Substitutions in a minibinder against a PemK-like protein

The target was a bacterial PemK-like protein: MKESGQVVLFRFPLTDLAEGKLRPALLINEAPGPYDDWLICMVSSQLHQQIEGFDELIEEGDSDFQKSGLKKTSVVRISRLAVVEGDVLEGRIGRINSNRMQRTQRRLADWIGRSQSGAAESA

The starting minibinder had this sequence: MSKFEELAKELEEKFKFEDEEEREELIFLALQTLWLLLRAKKKGGGEDDPIVQFKFAILEKSSGEIFKKMKKVVIEKFKE

Predicted starting complex, target first:
């Protein structure tokens, strides 16, 4: 059963891009609506993609690294969101701990819900 | 052959990606969007479908200008 905080793999079987290569993602929440669709964010081992102070870094020494199922230090790219059908999610490899999930959710919610306008236009 | 294979090829030809991982990710998301459009069509709908609109909004927030351009290509492929 899919649950928030799980680390999953996905592959799109209709393209060579997915052949023999699976991509990790973090399950954030079930999407609204009548389908088994999920909001995810991308997980990447390319550390230069980390947005410092925003993204989560899962390092090999972290307490939830082993249970995450990841094979090396990885970045939870919180702003790289997607909504995907559950059928393309091939399997769970683990999950992150609750503290990391709470930070991830908080940062996502703050980013999504916050306006960064200058707030200067009131006339 | 298939609309999915044609779309993937067209996206690779028309767009430059920052790296291999982004290319794979964005093409995958575009193919998933085509699938959702086809799912909506089975119900008598199209790009106005609420789930399709939700996906568009998320992808525009996440991917910005490159997705806006890719979206046009996806919709054209869907309408063929």
């Amino acid at each position: 059963m899919k649950e928030s905080g799980q680390v999953v793999l996905f592959r799109f079987p209709l393209t060579d891009l997915a052949e023999g290569k699976l991509r990790p993602a973090l399950l954030i929440n079930e999407a609204p609506g009548p389908y088994d669709d999920w909001l995810i964010c991308m997980v990447s081992s390319q550390l230069h993609q980390q947005i410092e102070g925003f993204d989560e870094l899962i390092e090999e020494g972290d307490s939830d690294f082993q249970k995450s199922g990841l094979k090396k230090t990885s970045v939870v790219r919180i702003s790289r969101l997607a909504v995907v059908e559950g059928d393309v999610l091939e399997g769970r490899i683990g999950r992150i701990n609750s503290n990391r999930m709470q930070r991830t959710q908080r940062r996502l919610a703050d980013w999504i819900g916050r306006s960064q306008s200058g707030a200067a236009e009131s006339a | 052959m298939s609309k999915f294979e044609e779309l993937a090829k067209e996206l690779e030809e028309k767009f430059k990606f920052e790296d291999e991982e982004e290319r794979e990710e964005l093409i995958f998301l575009a193919l998933q969007t085509l699938w959702l459009l086809l799912r909506a069509k089975k119900k008598g709908g199209g790009e106005d479908d609420p789930i399709v609109q939700f996906k568009f909004a998320i992808l525009e927030k996440s991917s910005g200008e490159i997705f806006k351009k890719m979206k046009k290509v996806v919709i054209e492929k869907f309408k063929e």

All structures and binding outcomes below were predicted from models of the complex, and none was measured.

The first trial made K43→L in the binder's second helix and F54→N and S62→L in its third. Introducing them was predicted to lower binding greatly, and the starting design remained the incumbent, the best so far. Binder F54 had rested against target P32 and V83, and binder S62 had hydrogen-bonded to the backbone of target S79 and L81, which a leucine side chain cannot do. Either loss could have mattered, but the variant could not be placed reliably on the target.

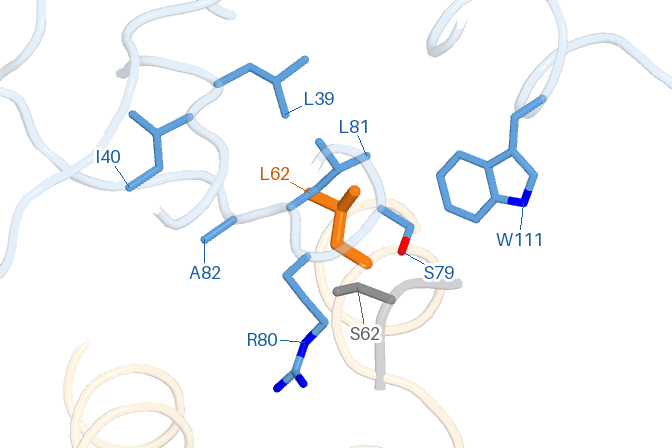
S62→L laid onto the earlier pose near target S79, R80 and L81, with the old side chain gray, the new one orange and target residues blue. Throughout, dashed lines are the polar contacts of just the one model drawn; some don't hold up in repeat predictions, and the text doesn't count them.

The second trial assessed E22→A and L36→K, both in the second helix; the variant was predicted to bind far less strongly than the incumbent. Binder E22 had lacked a steady partner, and L36 had only grazed target E85. These sparse contacts did not explain the result, and the variant gave no dependable complex.

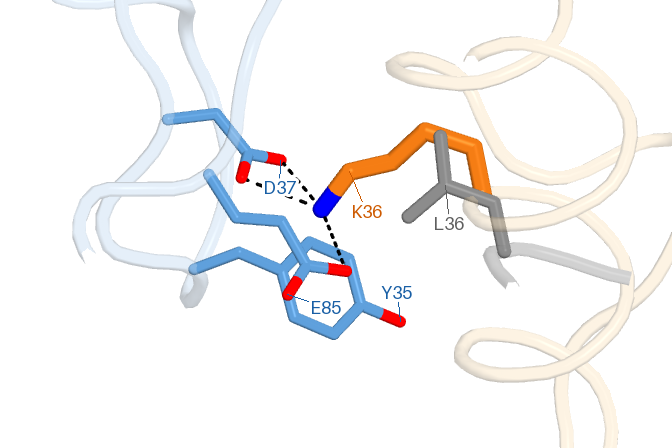
L36→K beside target Y35, D37 and E85.

The third trial paired W35→R in the second helix with L59→H in the third. Put simply, the binder was expected to stick more tightly, and it became the incumbent. The tryptophan had lain against target F12, whereas the arginine touched target V88 and formed salt bridges with E85 and D87. The histidine settled against target A82, where leucine had merely brushed L81. Matching an acidic patch with a positive charge plausibly helped, though neither substitution was tested alone.

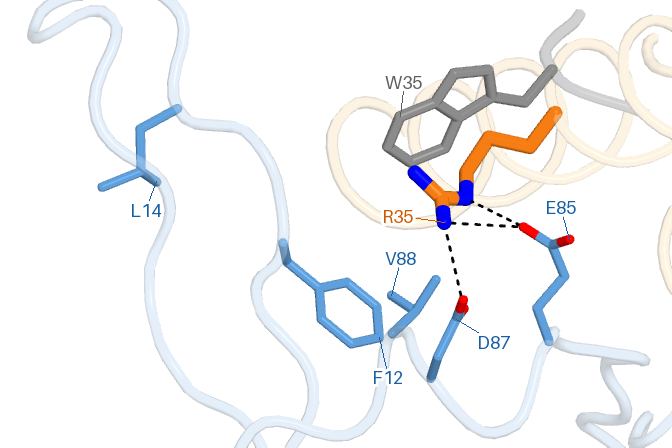
W35→R among target F12, E85, D87 and V88.

The fourth trial's changes, R39→V and F54→I, hurt predicted binding and were dropped. From the second helix, binder R39 had formed salt bridges with target D37 and E85; valine kept only the contact with target Y35. Isoleucine lost the phenylalanine's hold on target P32 and V83. Both charge pairing and aromatic packing may therefore have counted.

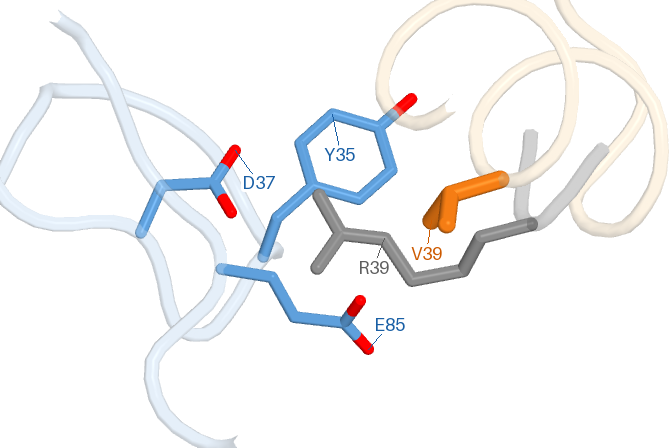
R39→V beside target Y35, D37 and E85.

In the fifth trial, K55→F and H59→F in the third helix greatly weakened modelled binding and were discarded. Binder F55 lay against target A82 and V83 but lacked the lysine's hydrogen bond to the V83 backbone, while binder F59 found no lasting partner. The salt bridge from binder R35 to target D87 also disappeared. The two rings seemed a poor match for this target strand.

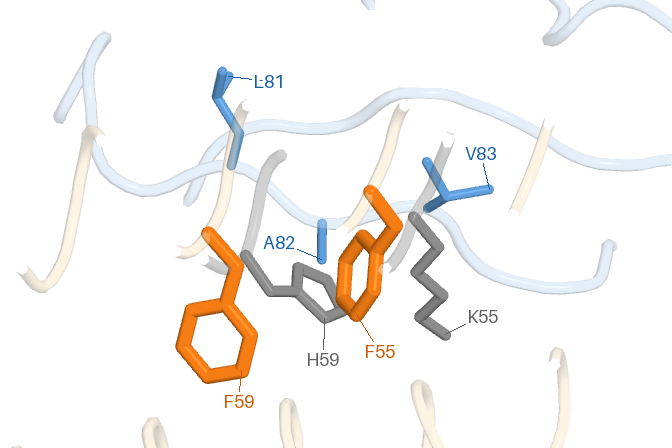
K55→F and H59→F near target L81, A82 and V83.

The sixth trial introduced R39→Y with the loop substitution D49→L. Together they were predicted to lower binding, and the incumbent stood. Neither new residue held a contact with the target. Since binder D49 had only skimmed target Y35, the loss of the arginine's salt bridges was the likelier cause.

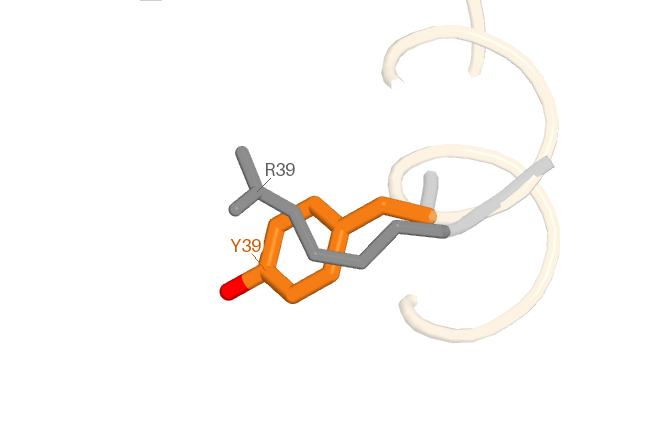
R39→Y with the old binder laid onto the new pose and no target residue close enough to draw.

The seventh trial assessed L36→V and K55→A; this variant was predicted to bind far more strongly than the incumbent and replaced it. Valine gave up a contact with target E85, and alanine still touched target V83 without the lysine's hydrogen bond. Nearby, binder I58 gained contacts with target L39 and A82. A small residue at binder position 55 may have let the third helix seat better, although its effect was not separated from the valine's.

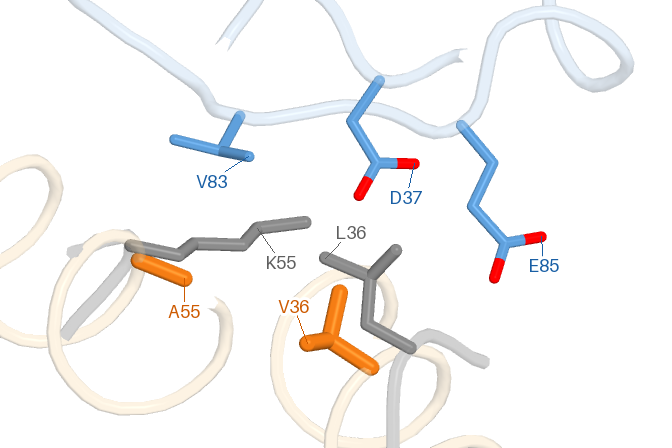
K55→A and L36→V near target D37, V83 and E85.

The eighth trial put F28→P and R39→L into the second helix. In short, the binder was expected to stick far less tightly, and neither was kept. Binder F28 had nestled among the hydrophobic target residues F10, F12, M42 and V84. Proline removed that ring and probably disturbed the helix, while leucine could not replace the arginine's charge. No reliable binding arrangement emerged to distinguish these effects.

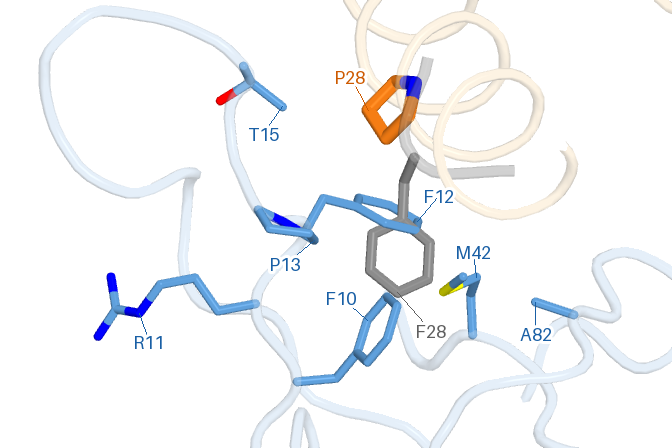
F28→P among target F10, F12, P13 and M42.

The ninth trial's changes, R23→F, L29→Q and V36→L along the second helix, helped predicted binding and were all carried forward. Phenylalanine reached target T15 from a previously idle position. Glutamine exchanged packing against target A82 for a hydrogen bond to the backbone of target L81, and the restored leucine met target V83 and E85. Any of these could have contributed.

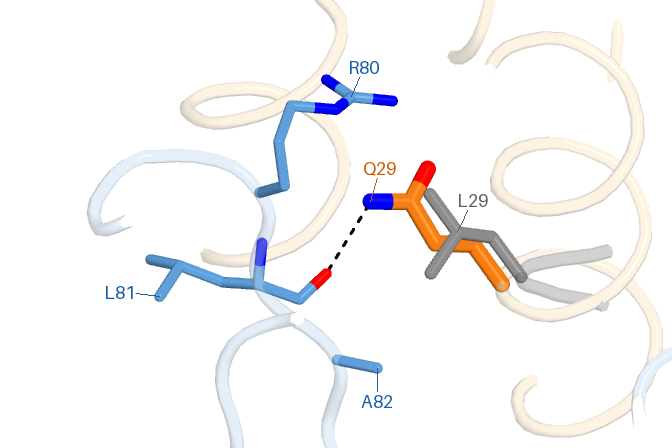
L29→Q beside target R80, L81 and A82.

In the tenth trial, E21→D in the second helix and E47→S in a loop had essentially no effect on computed binding, so the incumbent stayed. Binder E21 had formed a salt bridge with target R23 and hydrogen bonds with S44 and Q49. The shorter aspartate bonded only to target Q46 and Q49, suggesting that the bridge was dispensable. Binder position 47 had no steady contact in either form.

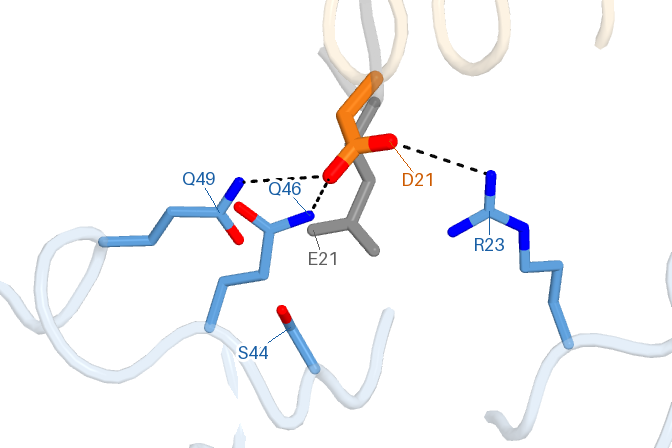
E21→D near target R23, S44, Q46 and Q49.

Introducing D19→A in a loop and E21→N nearby, in the eleventh trial, was predicted to leave binding about intact, and the incumbent was retained. Neither new residue engaged the target consistently. Even the extensive polar network of binder E21 thus appeared to add little, perhaps because water satisfied those groups about as well.

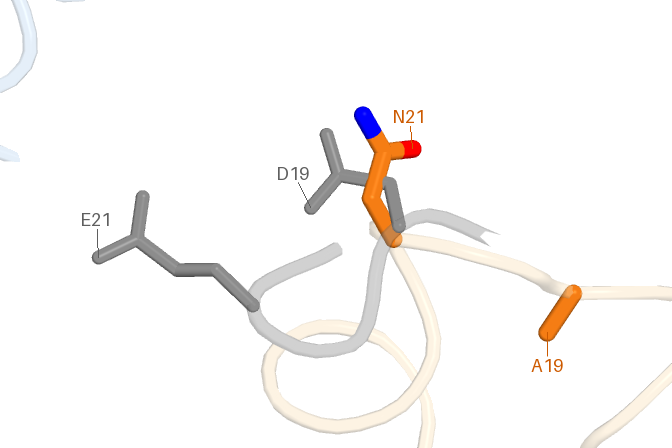
E21→N and D19→A with the old binder laid onto the new pose and no target residue close enough to draw.

The twelfth trial assessed E12→S in the first helix with E21→Q and R39→F; the variant was predicted to bind less strongly and was set aside. Serine scarcely reached target T15, and glutamine hydrogen-bonded to target Q46. Phenylalanine still touched target Y35 but could not pair with D37 and E85. Given the tolerance at binder position 21, the missing arginine was again the leading suspect.

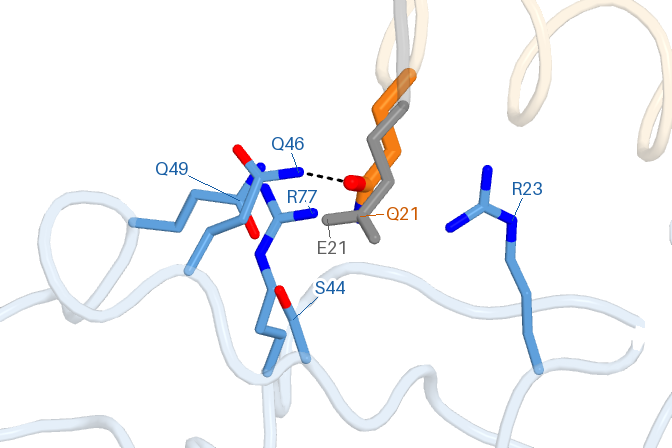
E21→Q near target R23, S44, Q46 and Q49.

The thirteenth trial combined K9→A in the first helix with H59→L. Put simply, the binder was expected to stick much less tightly, and the incumbent held. Alanine lost contact with target L17. Binder H59 had touched target A82 and hydrogen-bonded to the V83 backbone, whereas leucine made only glancing contact. Binder S62 and S63 also lost their hydrogen bonds to target R80, so the histidine may have helped position the third helix.

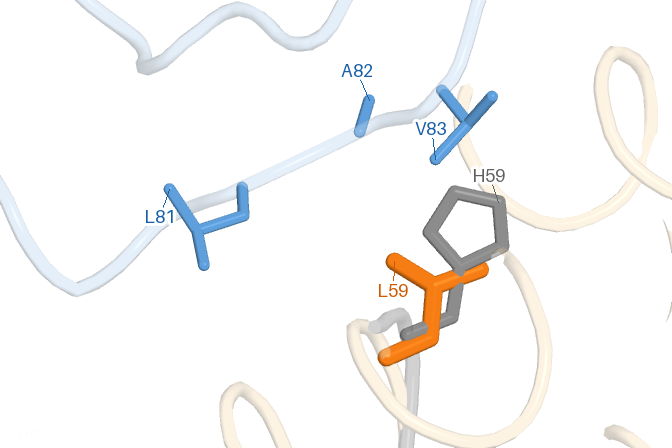
H59→L beside target L81, A82 and V83.

The fourteenth trial's changes, K9→L and E12→L, were roughly neutral for predicted binding and were not adopted. Both leucines lay against target L17, and binder L12 preserved the contact with target T15. This target loop apparently accepted packing from charged and hydrophobic side chains alike.

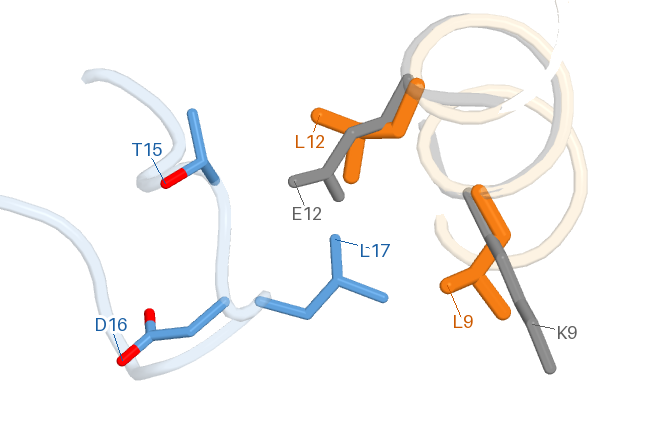
E12→L and K9→L beside target T15, D16 and L17.

In the fifteenth trial, E22→G, A55→Q and H59→I sharply weakened modelled binding and were rejected. Glutamine gained a hydrogen bond to the backbone of target V83, but isoleucine lost the histidine's bond to that residue and its contact with target A82. This fitted a preference for histidine at binder position 59 and a small residue at 55, though glycine might also have loosened the second helix.

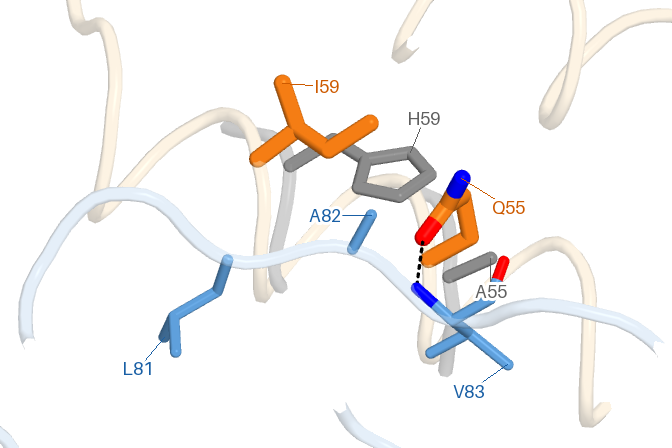
A55→Q and H59→I near target L81, A82 and V83.

The sixteenth trial introduced L36→I with S63→I in the third helix. They were predicted to lower binding and were not retained. Binder I36 touched target V83 but no longer E85, and binder I63 could not hydrogen-bond to target R80 as serine had. Because an earlier incumbent had managed with valine at position 36, the lost serine was perhaps more important.

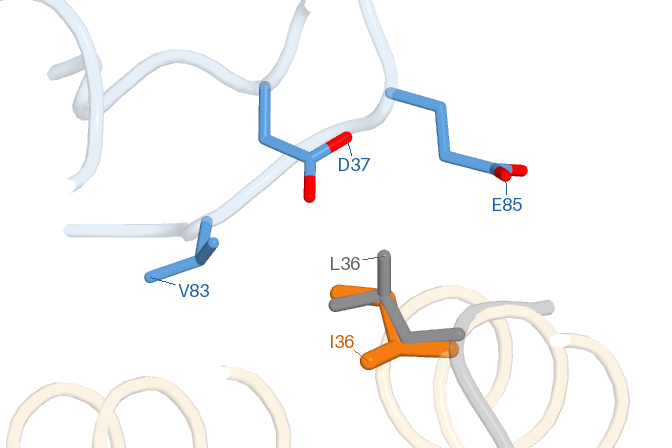
L36→I near target D37, V83 and E85.

The seventeenth trial assessed E12→D, E25→V and Q29→L; the variant was predicted to bind less strongly than the incumbent, which stayed. From the second helix, binder E25 had touched target M42 and formed salt bridges with target R23 and R80, but valine hardly reached the surface. Aspartate lost target T15, and leucine gave up the hydrogen bond to target L81. The cost could have been shared among them.

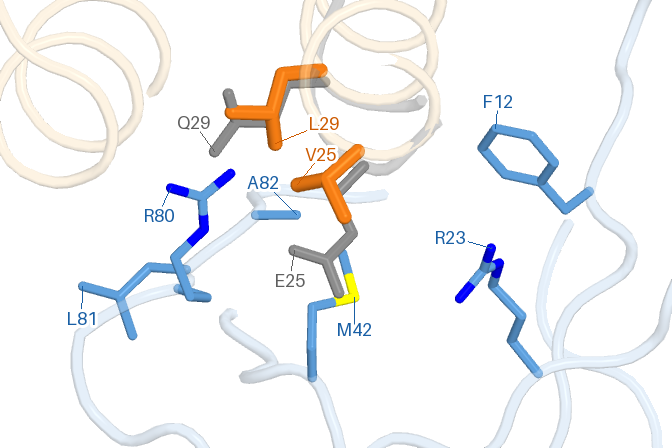
E25→V and Q29→L among target R23, M42, R80 and L81.

The eighteenth trial made E12→K, E21→R and E25→L. In short, the binder was expected to stick much as before, and the incumbent remained. Lysine hydrogen-bonded to the backbone of target T15, and arginine bonded to target S44 despite the like charge of target R23 nearby. Leucine lost the glutamate's salt bridges but lay against target M42 and R80. Reach may have mattered more than charge at binder position 25, unless gains elsewhere concealed a loss.

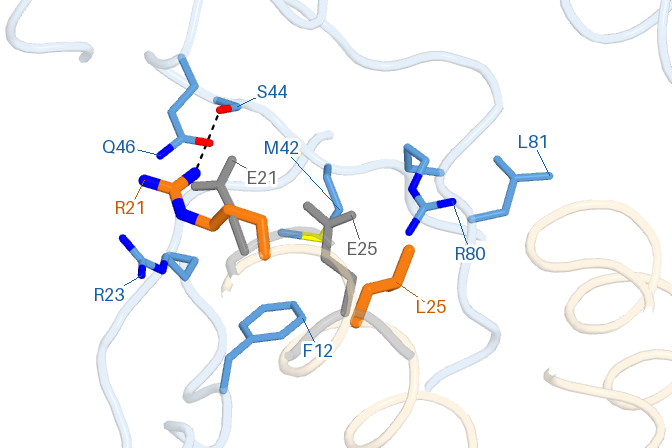
E21→R and E25→L among target R23, M42, S44 and R80.

The best design overall came from the ninth trial. It carried R23→F, L29→Q, W35→R, K55→A and L59→H, and was predicted to bind far better than the start.

Its sequence was: MSKFEELAKELEEKFKFEDEEEFEELIFQALQTLRLLLRAKKKGGGEDDPIVQFAFAIHEKSSGEIFKKMKKVVIEKFKE

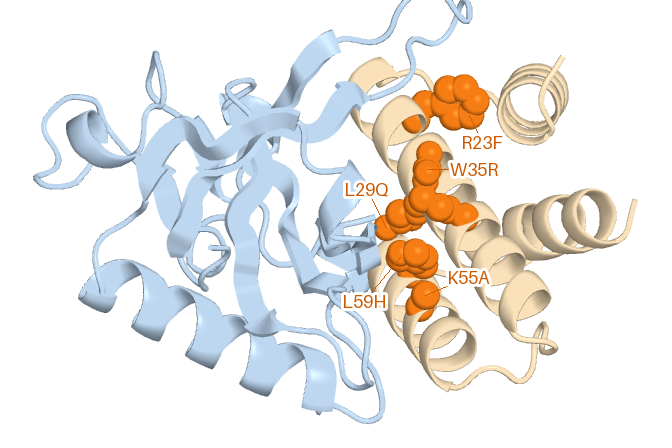
The whole final complex, with the target pale blue, the binder pale orange and side chains that differ from the start as orange spheres.

The predictions favored a binder whose second and third helices covered target residues S79 to E85 and their neighbors, although every preference was inferred from substitutions made in groups. On the second helix, they favored aromatic F28 in the hydrophobic patch around target F10 and F12, positive R39 against target D37 and E85, and probably R35 nearby and Q29 at the backbone of target L81. On the third, they favored aromatic F54, small A55 and hydrophobic I58 around target V83, with H59, S62 and S63 supplying hydrogen bonds to the target's backbone and R80.

Binder positions 9, 12 and 21 tolerated varied chemistry, and position 25 appeared to accept either glutamate or leucine. The predictions argued against proline at binder position 28, lysine at 36, an uncharged residue at 39, bulk at 55, and hydrophobic replacements for the hydrogen-bonding side chains at 59, 62 and 63.